User: How can an antibody grip a site where greasy side chains lie among charges of both signs? The target is the transcriptional regulator MraZ from Sedimentisphaera.

Target: MAFLSGEYDHKIDPESNRVSLKVELKKMLSDTGFTGTYYLTLGERGVLCLYPEKVYEHFVFKGAPKTEGGEVKDDQIVAYERMNFGFATRCEFDKQGRLLIPQRIRRRAVLGTDIVIVGVNDHLEIWDPDRWEAYAEQMLPVHNQQHGGARKAAFEEALSRNL

Starting Fv: VH: EVQLVESGGGLVQPGGSLKLSCAASGFTSSIYLMHWVRQASGKGLEWVGRITFNPPDYATAYAASMRGRLTISRDDSKNTAFLQMNSLKSDDTAMYYCVIEARGINEQWGQGTLVTVSS VL: DIVMTQSPLSLSVTPGEPASISCRSSQSVLFGTGLTFLEWYLQKPGQSPQPLIYLASKRYSGVPDRFSGSGSGTDFTLKIIRVEAEDAGTYYCMQDLEYPYTFGQGTRLEIK

Co-folded model of the target and the binder:
Amino acid sequence: MAFLSGEYDHKIDPESNRVSLKVELKKMLSDTGFTGTYYLTLGERGVLCLYPEKVYEHFVFKGAPKTEGGEVKDDQIVAYERMNFGFATRCEFDKQGRLLIPQRIRRRAVLGTDIVIVGVNDHLEIWDPDRWEAYAEQMLPVHNQQHGGARKAAFEEALSRNL
Amino acid sequence: EVQLVESGGGLVQPGGSLKLSCAASGFTSSIYLMHWVRQASGKGLEWVGRITFNPPDYATAYAASMRGRLTISRDDSKNTAFLQMNSLKSDDTAMYYCVIEARGINEQWGQGTLVTVSS
Amino acid sequence: DIVMTQSPLSLSVTPGEPASISCRSSQSVLFGTGLTFLEWYLQKPGQSPQPLIYLASKRYSGVPDRFSGSGSGTDFTLKIIRVEAEDAGTYYCMQDLEYPYTFGQGTRLEIK
């Protein structure tokens, strides 16, 4: 698989709720073949995720573990799906390469006008820059190596909390 | 247990219309993909179209041979999807199956409903 | 449209013997390194189709392990290690990478 990667600083137009993709992100999407229709959804901890349509459909429908020999009651399936996928919105970039981020989902993701779009293998994530930086510091224990012991302990504690 | 029951088939003259229904039971989620697939007698399978789960603007896709003559819709309060077929031709005579993709279960096929277009 | 071509169109197999069915697509059905959008179905006489294999090689729940799928890019194979009487019917491959989704013309498996 060509992998989505990198960090891309962007701005949401507060009047239109659209973000114009920068050239480097457009090139990465084109080079990896991740163009066309997407699903915009809230992931765990409210991180806004943008999945290629086929990846989302695989993840949601066919890629989930099947119950073999046991039962998965319909009520449990419905409740799980509503809690985890009920806010998915199909979207496409417009002819100008802009993405609409509806105000409702933007508020739920707690996004201001400055954002970071991050490539994460098979999807994009849209973060508040401060939250992304805080997350990255928790995951990069060598960042402040002159304080390595304290940073390492914080990293290990964050892992135990199941970030 | 998940069950799909198609209905609304029957005999119709060329140029006529039919509305097929696919009623799903055994689950209550509105988060599923619905497809229609048809099979003429003694022939292979042909995908007809699909509808997504995203209200209020459910996205649809159709086979080229059917574009402009079909509308797929759904009513989530009844767990039912529909296939409206217009301007029917004799080569639309087939068994019509509905097919559901939902999380955590195998893809499900109904038993089919027969549409016969004959002058 | 992606054209799916099956071979053979018919085969007759003695119970307990292996069977092999080929499917070729007119263009790649690969999306990413691990997502090959290729399905296999069995339609037993008088029944609606039932799913066997998704993503070229993954068995649906409840499908016996004598069925296996393989292949990449444009060439795919369904194998049955030891054919049983209940395996009789028509086998279809299908691509579900891009619209319109398309089926092969089918392979009729008869048991001698």

Advisor: It has to cover the nonpolar surface while giving buried charges partners. All structures and binding effects here are computed, not measured. Numbering is sequential along each chain, and the parent sequence is the best design so far.

User: Would you keep or drop heavy-chain p.Ser29Leu/p.Arg103Ser/p.Ile105Ala?

Advisor: Drop it; predicted binding suffers greatly, and no reliable pose emerges. In the parent, heavy-chain Ser29 hydrogen-bonds to target Glu81, and heavy-chain Arg103 to the target backbone at Phe59 and Val60. Losing those anchors may be responsible.

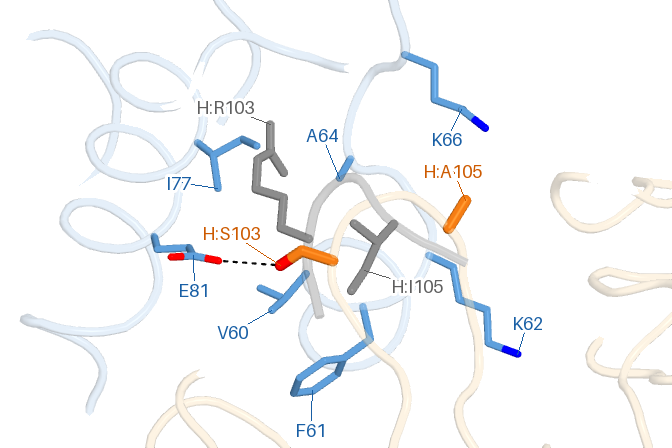
Heavy-chain p.Arg103Ser/p.Ile105Ala near Val60, Phe61 and Glu81, with old side chains gray, new ones orange and target residues blue. Dashes in these pictures mark polar contacts in a single prediction; a bond that most other predictions lack is treated as absent in the text.

User: Is heavy-chain p.Ser29Phe/p.Tyr32Leu/p.Arg50Tyr bad news?

Advisor: Yes, very bad news for predicted binding, with no dependable pose. One possible cause is that neutral tyrosine cannot replace heavy-chain Arg50's salt bridges to target Glu53 and Glu57.

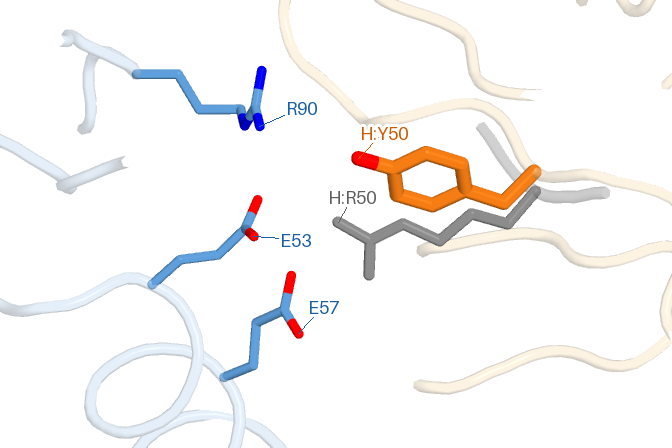
Heavy-chain p.Arg50Tyr, overlaid on the parent pose, near target Glu53, Glu57 and Arg90.

User: Does heavy-chain p.Phe27Tyr/p.Asn54His reduce binding?

Advisor: Yes, it is predicted to. Heavy-chain His54 settles against target Tyr39 and Ala88, but heavy-chain Ile31 loses target Phe61 and heavy-chain Arg50 loses its bridge to target Glu57, perhaps outweighing the gains.

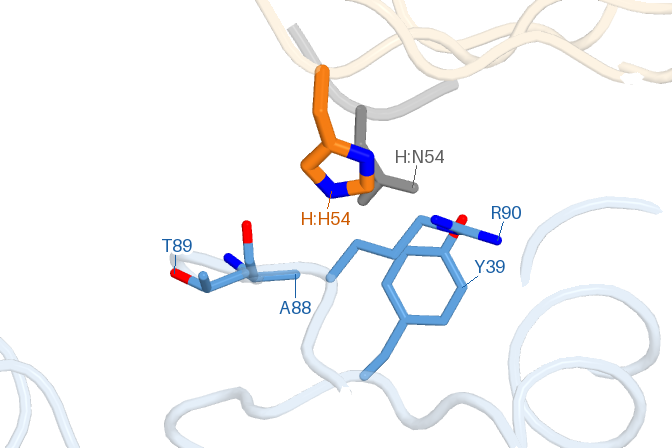
Heavy-chain p.Asn54His near target Tyr39 and Ala88.

User: Should I prioritize light-chain p.Leu30Gln/p.Glu98His?

Advisor: Yes; predicted binding rises, making this the parent sequence. Neither old residue has a steady contact, whereas the glutamine brushes target Met1 and Ala2 and the histidine meets target Gly33. The pose shifts, extending light-chain Phe31 onto target Leu4 and Asp122, so the benefit may be partly indirect.

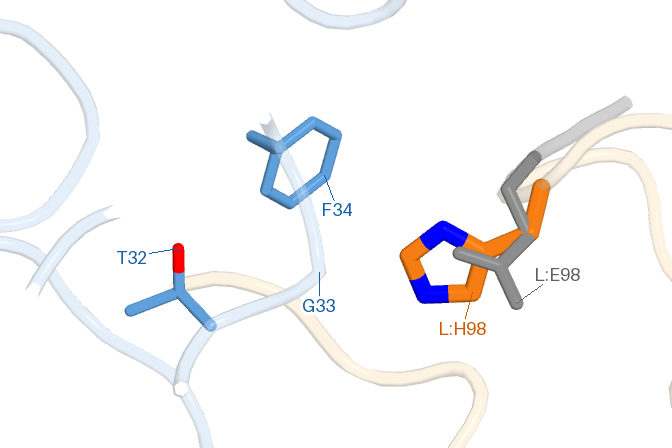
Light-chain p.Glu98His in the new pose, old binder overlaid, near target Gly33 and Phe34.

User: Is heavy-chain p.Leu33His with light-chain p.Phe31Ser an improvement or a regression?

Advisor: A predicted regression. The leucine rests on target Glu57 and Phe61, and the phenylalanine covers a patch including target Leu4, Phe34, Pro52 and Val55. Neither polar replacement holds a contact, suggesting these spots need nonpolar bulk.

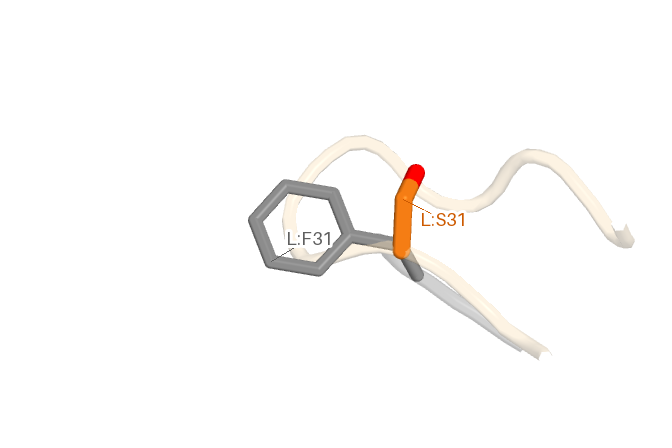
Light-chain p.Phe31Ser in the new pose, old binder overlaid, with no target residue close enough to draw.

User: What's the effect of heavy-chain p.Thr52Ile/p.Gly104Asp with light-chain p.Tyr54Gly?

Advisor: Negative, strongly so in the prediction. Glycine removes a ring that lies against target Lys62, but without a trustworthy pose the cause remains uncertain.

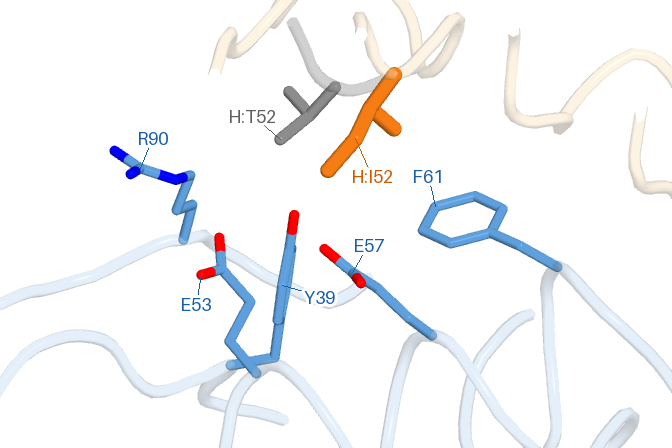
Heavy-chain p.Thr52Ile near target Glu53, Glu57 and Arg90.

User: Keep or drop light-chain p.Gly32Ser/p.Asp96Pro?

Advisor: Drop it; modelled binding suffers badly. Serine adds hydrogen bonds to the target backbone at Thr32 and Gly33, but proline forfeits the salt bridge to target Lys54. The pose also shifts, separating heavy-chain Phe53 from target Phe61.

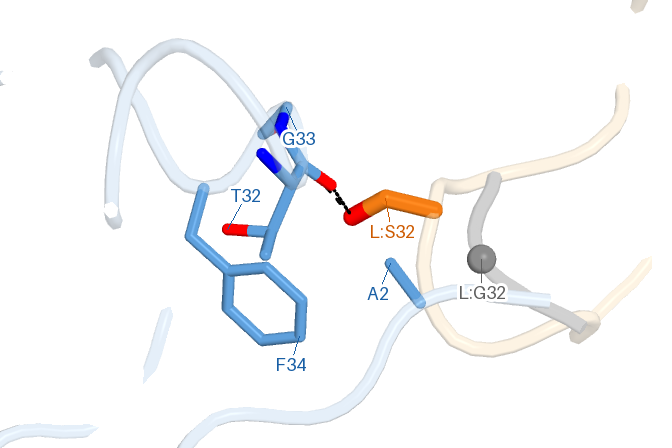
Light-chain p.Gly32Ser in the new pose, old binder overlaid, near target Ala2, Thr32 and Gly33.

User: Is heavy-chain p.Gly104Tyr/p.Asn106Asp with light-chain p.Thr33Leu bad news?

Advisor: No, it's good news for predicted binding, and becomes the parent sequence. Where glycine only grazes target Phe61, tyrosine lies against target Pro65, Gly70 and Val72 and hydrogen-bonds to Glu81 and the Thr67 backbone. The aspartate skims target Lys66, and the leucine adds target Met1. The ring plausibly helps, though no swap is tested alone.

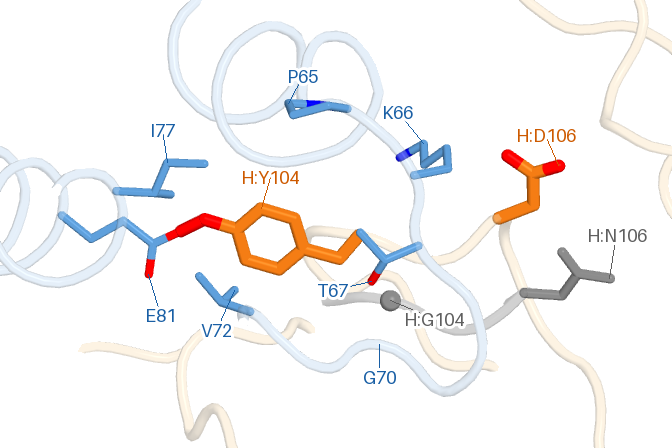
Heavy-chain p.Gly104Tyr/p.Asn106Asp near target Lys66, Thr67, Val72 and Glu81.

User: Does heavy-chain p.Phe27Met/p.Leu33Tyr/p.Glu101Asp reduce binding?

Advisor: Yes, predicted binding falls sharply. Tyrosine keeps the leucine's contacts, but the shorter acid loses target Phe61 and sits near target Glu57, which may repel it. It still bridges target Lys62, while heavy-chain Glu107 and light-chain Glu39 no longer do.

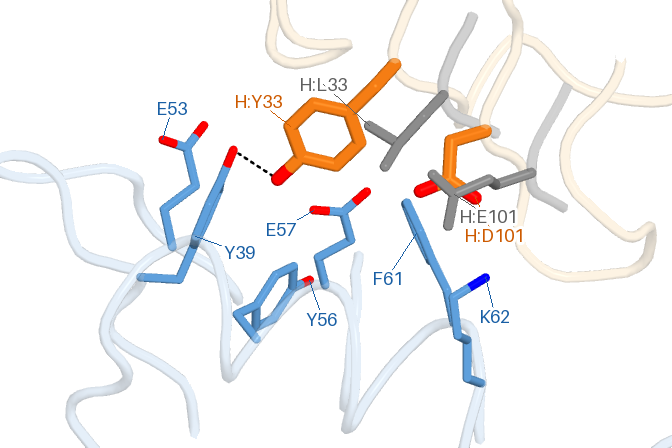
Heavy-chain p.Leu33Tyr/p.Glu101Asp near target Glu57, Phe61 and Lys62.

User: Should I prioritize heavy-chain p.Ile31Lys/p.Thr52Asp with light-chain p.Gly32Ala?

Advisor: No; expected binding drops steeply, and the pose is unresolved. Lysine puts a charge where isoleucine touches target Phe61 and Phe85, and aspartate would approach target Glu57. Either could be costly.

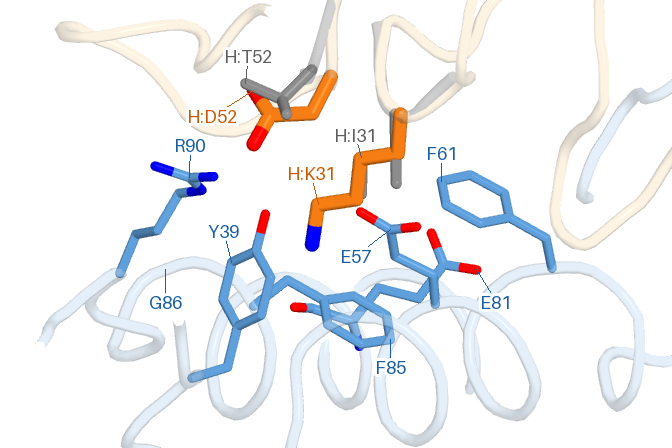
Heavy-chain p.Ile31Lys/p.Thr52Asp, overlaid on the parent pose, near target Glu57, Phe61 and Phe85.

User: Is heavy-chain p.Phe27Leu with light-chain p.Phe37Ile/p.Tyr54Asn an improvement or a regression?

Advisor: A computed regression. The two light-chain rings press against target Lys54, His58 and Lys62, whereas their smaller replacements hardly reach the lysines. Broad aromatic faces probably suit those long side chains better.

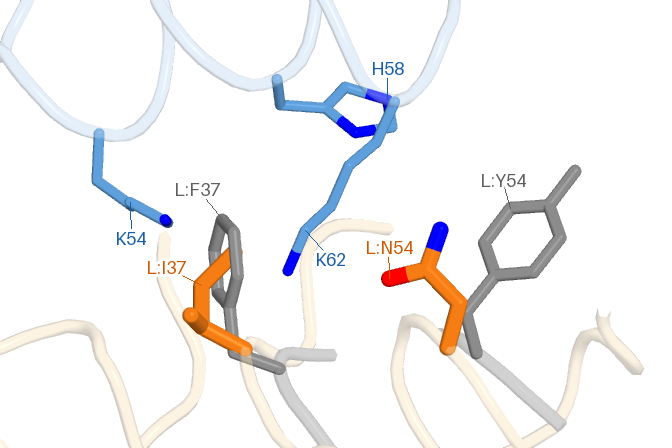
Light-chain p.Phe37Ile/p.Tyr54Asn near target Lys54, His58 and Lys62.

User: What's the effect of heavy-chain p.Tyr104Glu with light-chain p.Gly32Arg/p.Tyr60Thr?

Advisor: Strongly negative for predicted binding, with no credible pose. Glutamate replaces a ring with an acid beside target Glu81, arginine may crowd the backbone pairing with target Ala2, and threonine removes a ring from target Lys62.

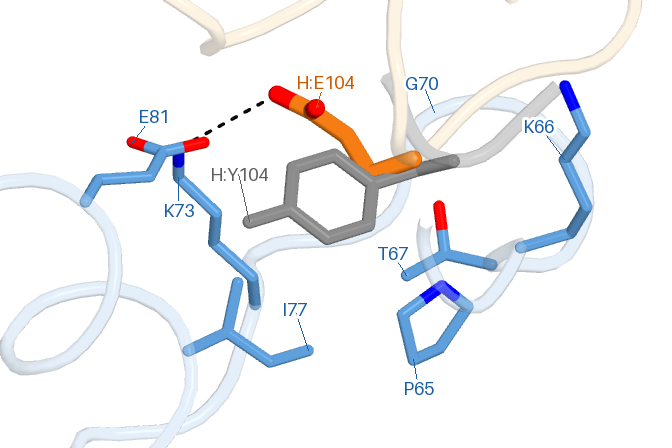
Heavy-chain p.Tyr104Glu near target Pro65, Thr67 and Glu81.

User: Would you keep heavy-chain p.Ala102Ile/p.Tyr104Lys with light-chain p.Leu35Ala?

Advisor: Drop it; predicted binding suffers. Lysine retains the backbone bond to target Thr67 but loses tyrosine's other contacts, and alanine cannot reach target Val55 and His58. Designs with either charge at heavy-chain position 104 fare worse, hinting that the ring matters.

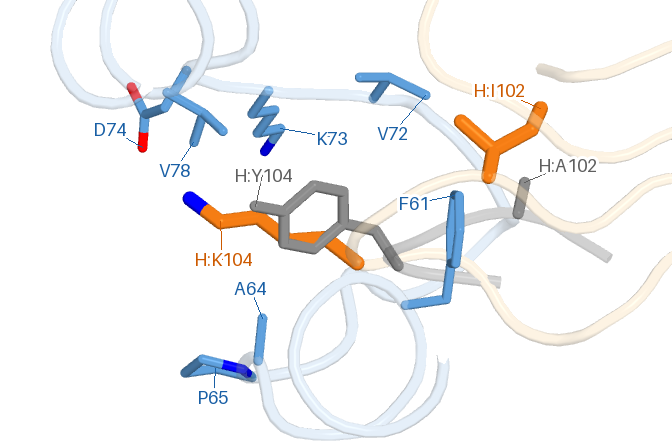
Heavy-chain p.Ala102Ile/p.Tyr104Lys near target Phe61, Pro65 and Val72.

User: Is light-chain p.Gly32Ala/p.Leu97Ile bad news?

Advisor: No, predicted binding improves, and this becomes the parent sequence. Alanine keeps glycine's backbone bond to target Ala2 and adds packing against Asn121 and Asp122. The leucine's contact with target Lys54 gives way to isoleucine on target Phe34. The earlier setback involving this alanine therefore probably reflects its companion swaps.

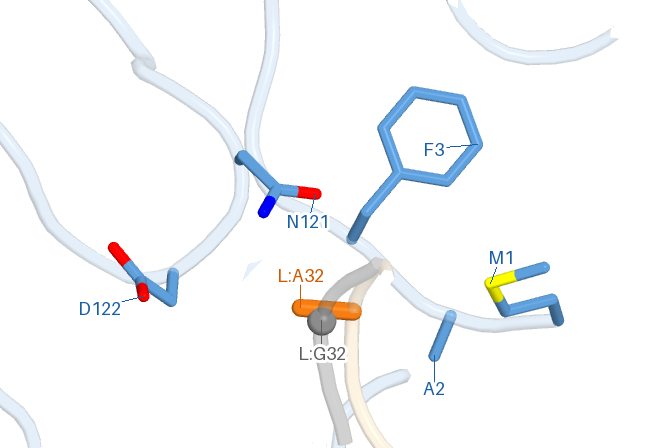
Light-chain p.Gly32Ala near target Ala2, Asn121 and Asp122.

User: Does heavy-chain p.Asn54Ile with light-chain p.Leu33Thr reduce binding?

Advisor: Yes, in the prediction. Isoleucine still touches target Tyr39 but cannot make asparagine's hydrogen bond to it. In a shifted pose, threonine meets target Phe34, and the backbone bond to target Asn121 disappears.

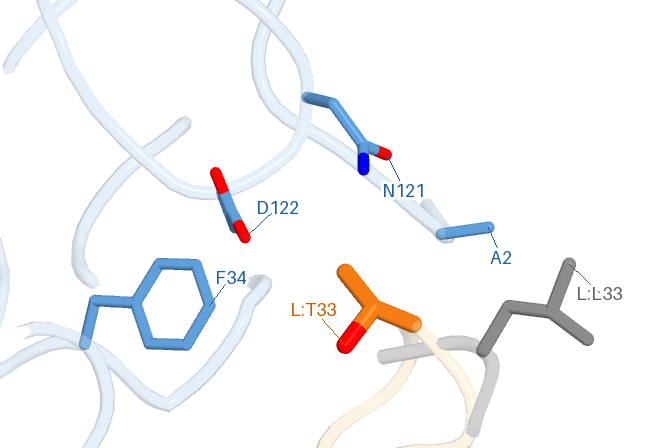
Light-chain p.Leu33Thr in the new pose, old binder overlaid, near target Phe34 and Asn121.

User: Which design is best overall?

Advisor: The one carrying heavy-chain p.Gly104Tyr/p.Asn106Asp and light-chain p.Leu30Gln/p.Gly32Ala/p.Thr33Leu/p.Leu97Ile/p.Glu98His. Its predicted binding is far better than the starting design's, with moderate confidence in the interface.

Sequence: VH: EVQLVESGGGLVQPGGSLKLSCAASGFTSSIYLMHWVRQASGKGLEWVGRITFNPPDYATAYAASMRGRLTISRDDSKNTAFLQMNSLKSDDTAMYYCVIEARYIDEQWGQGTLVTVSS VL: DIVMTQSPLSLSVTPGEPASISCRSSQSVQFALGLTFLEWYLQKPGQSPQPLIYLASKRYSGVPDRFSGSGSGTDFTLKIIRVEAEDAGTYYCMQDIHYPYTFGQGTRLEIK

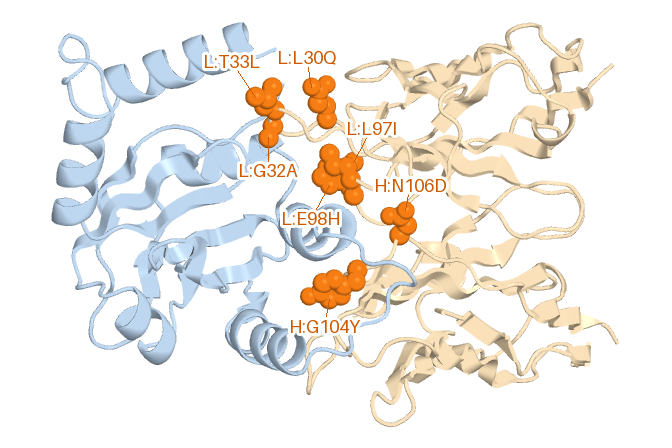
The whole complex, with target pale blue, binder pale orange and changed side chains as orange spheres.

User: What does this target want from a binder?

Advisor: The predictions favor nonpolar heavy-chain Ile31, Leu33 and Phe53 around target Phe61, and aromatic light-chain Phe31 on the patch around target Phe34. Heavy-chain Arg103 and Tyr104 combine packing with polar bonds to target Glu81, while heavy-chain Asn54 hydrogen-bonds to target Tyr39.

Charges do best with partners: heavy-chain Arg50 for target Glu53, light-chain Asp96 for target Lys54, and heavy-chain Glu101 and Glu107 plus light-chain Glu39 for target Lys62. Light-chain rings at 37, 54 and 60 flank those lysines, and a small alanine fits light-chain position 32.

Because the swaps come in groups, individual preferences are inferences, but the predictions argue against shrinking these rings, putting charges on nonpolar patches and breaking the salt bridges to the target's lysines.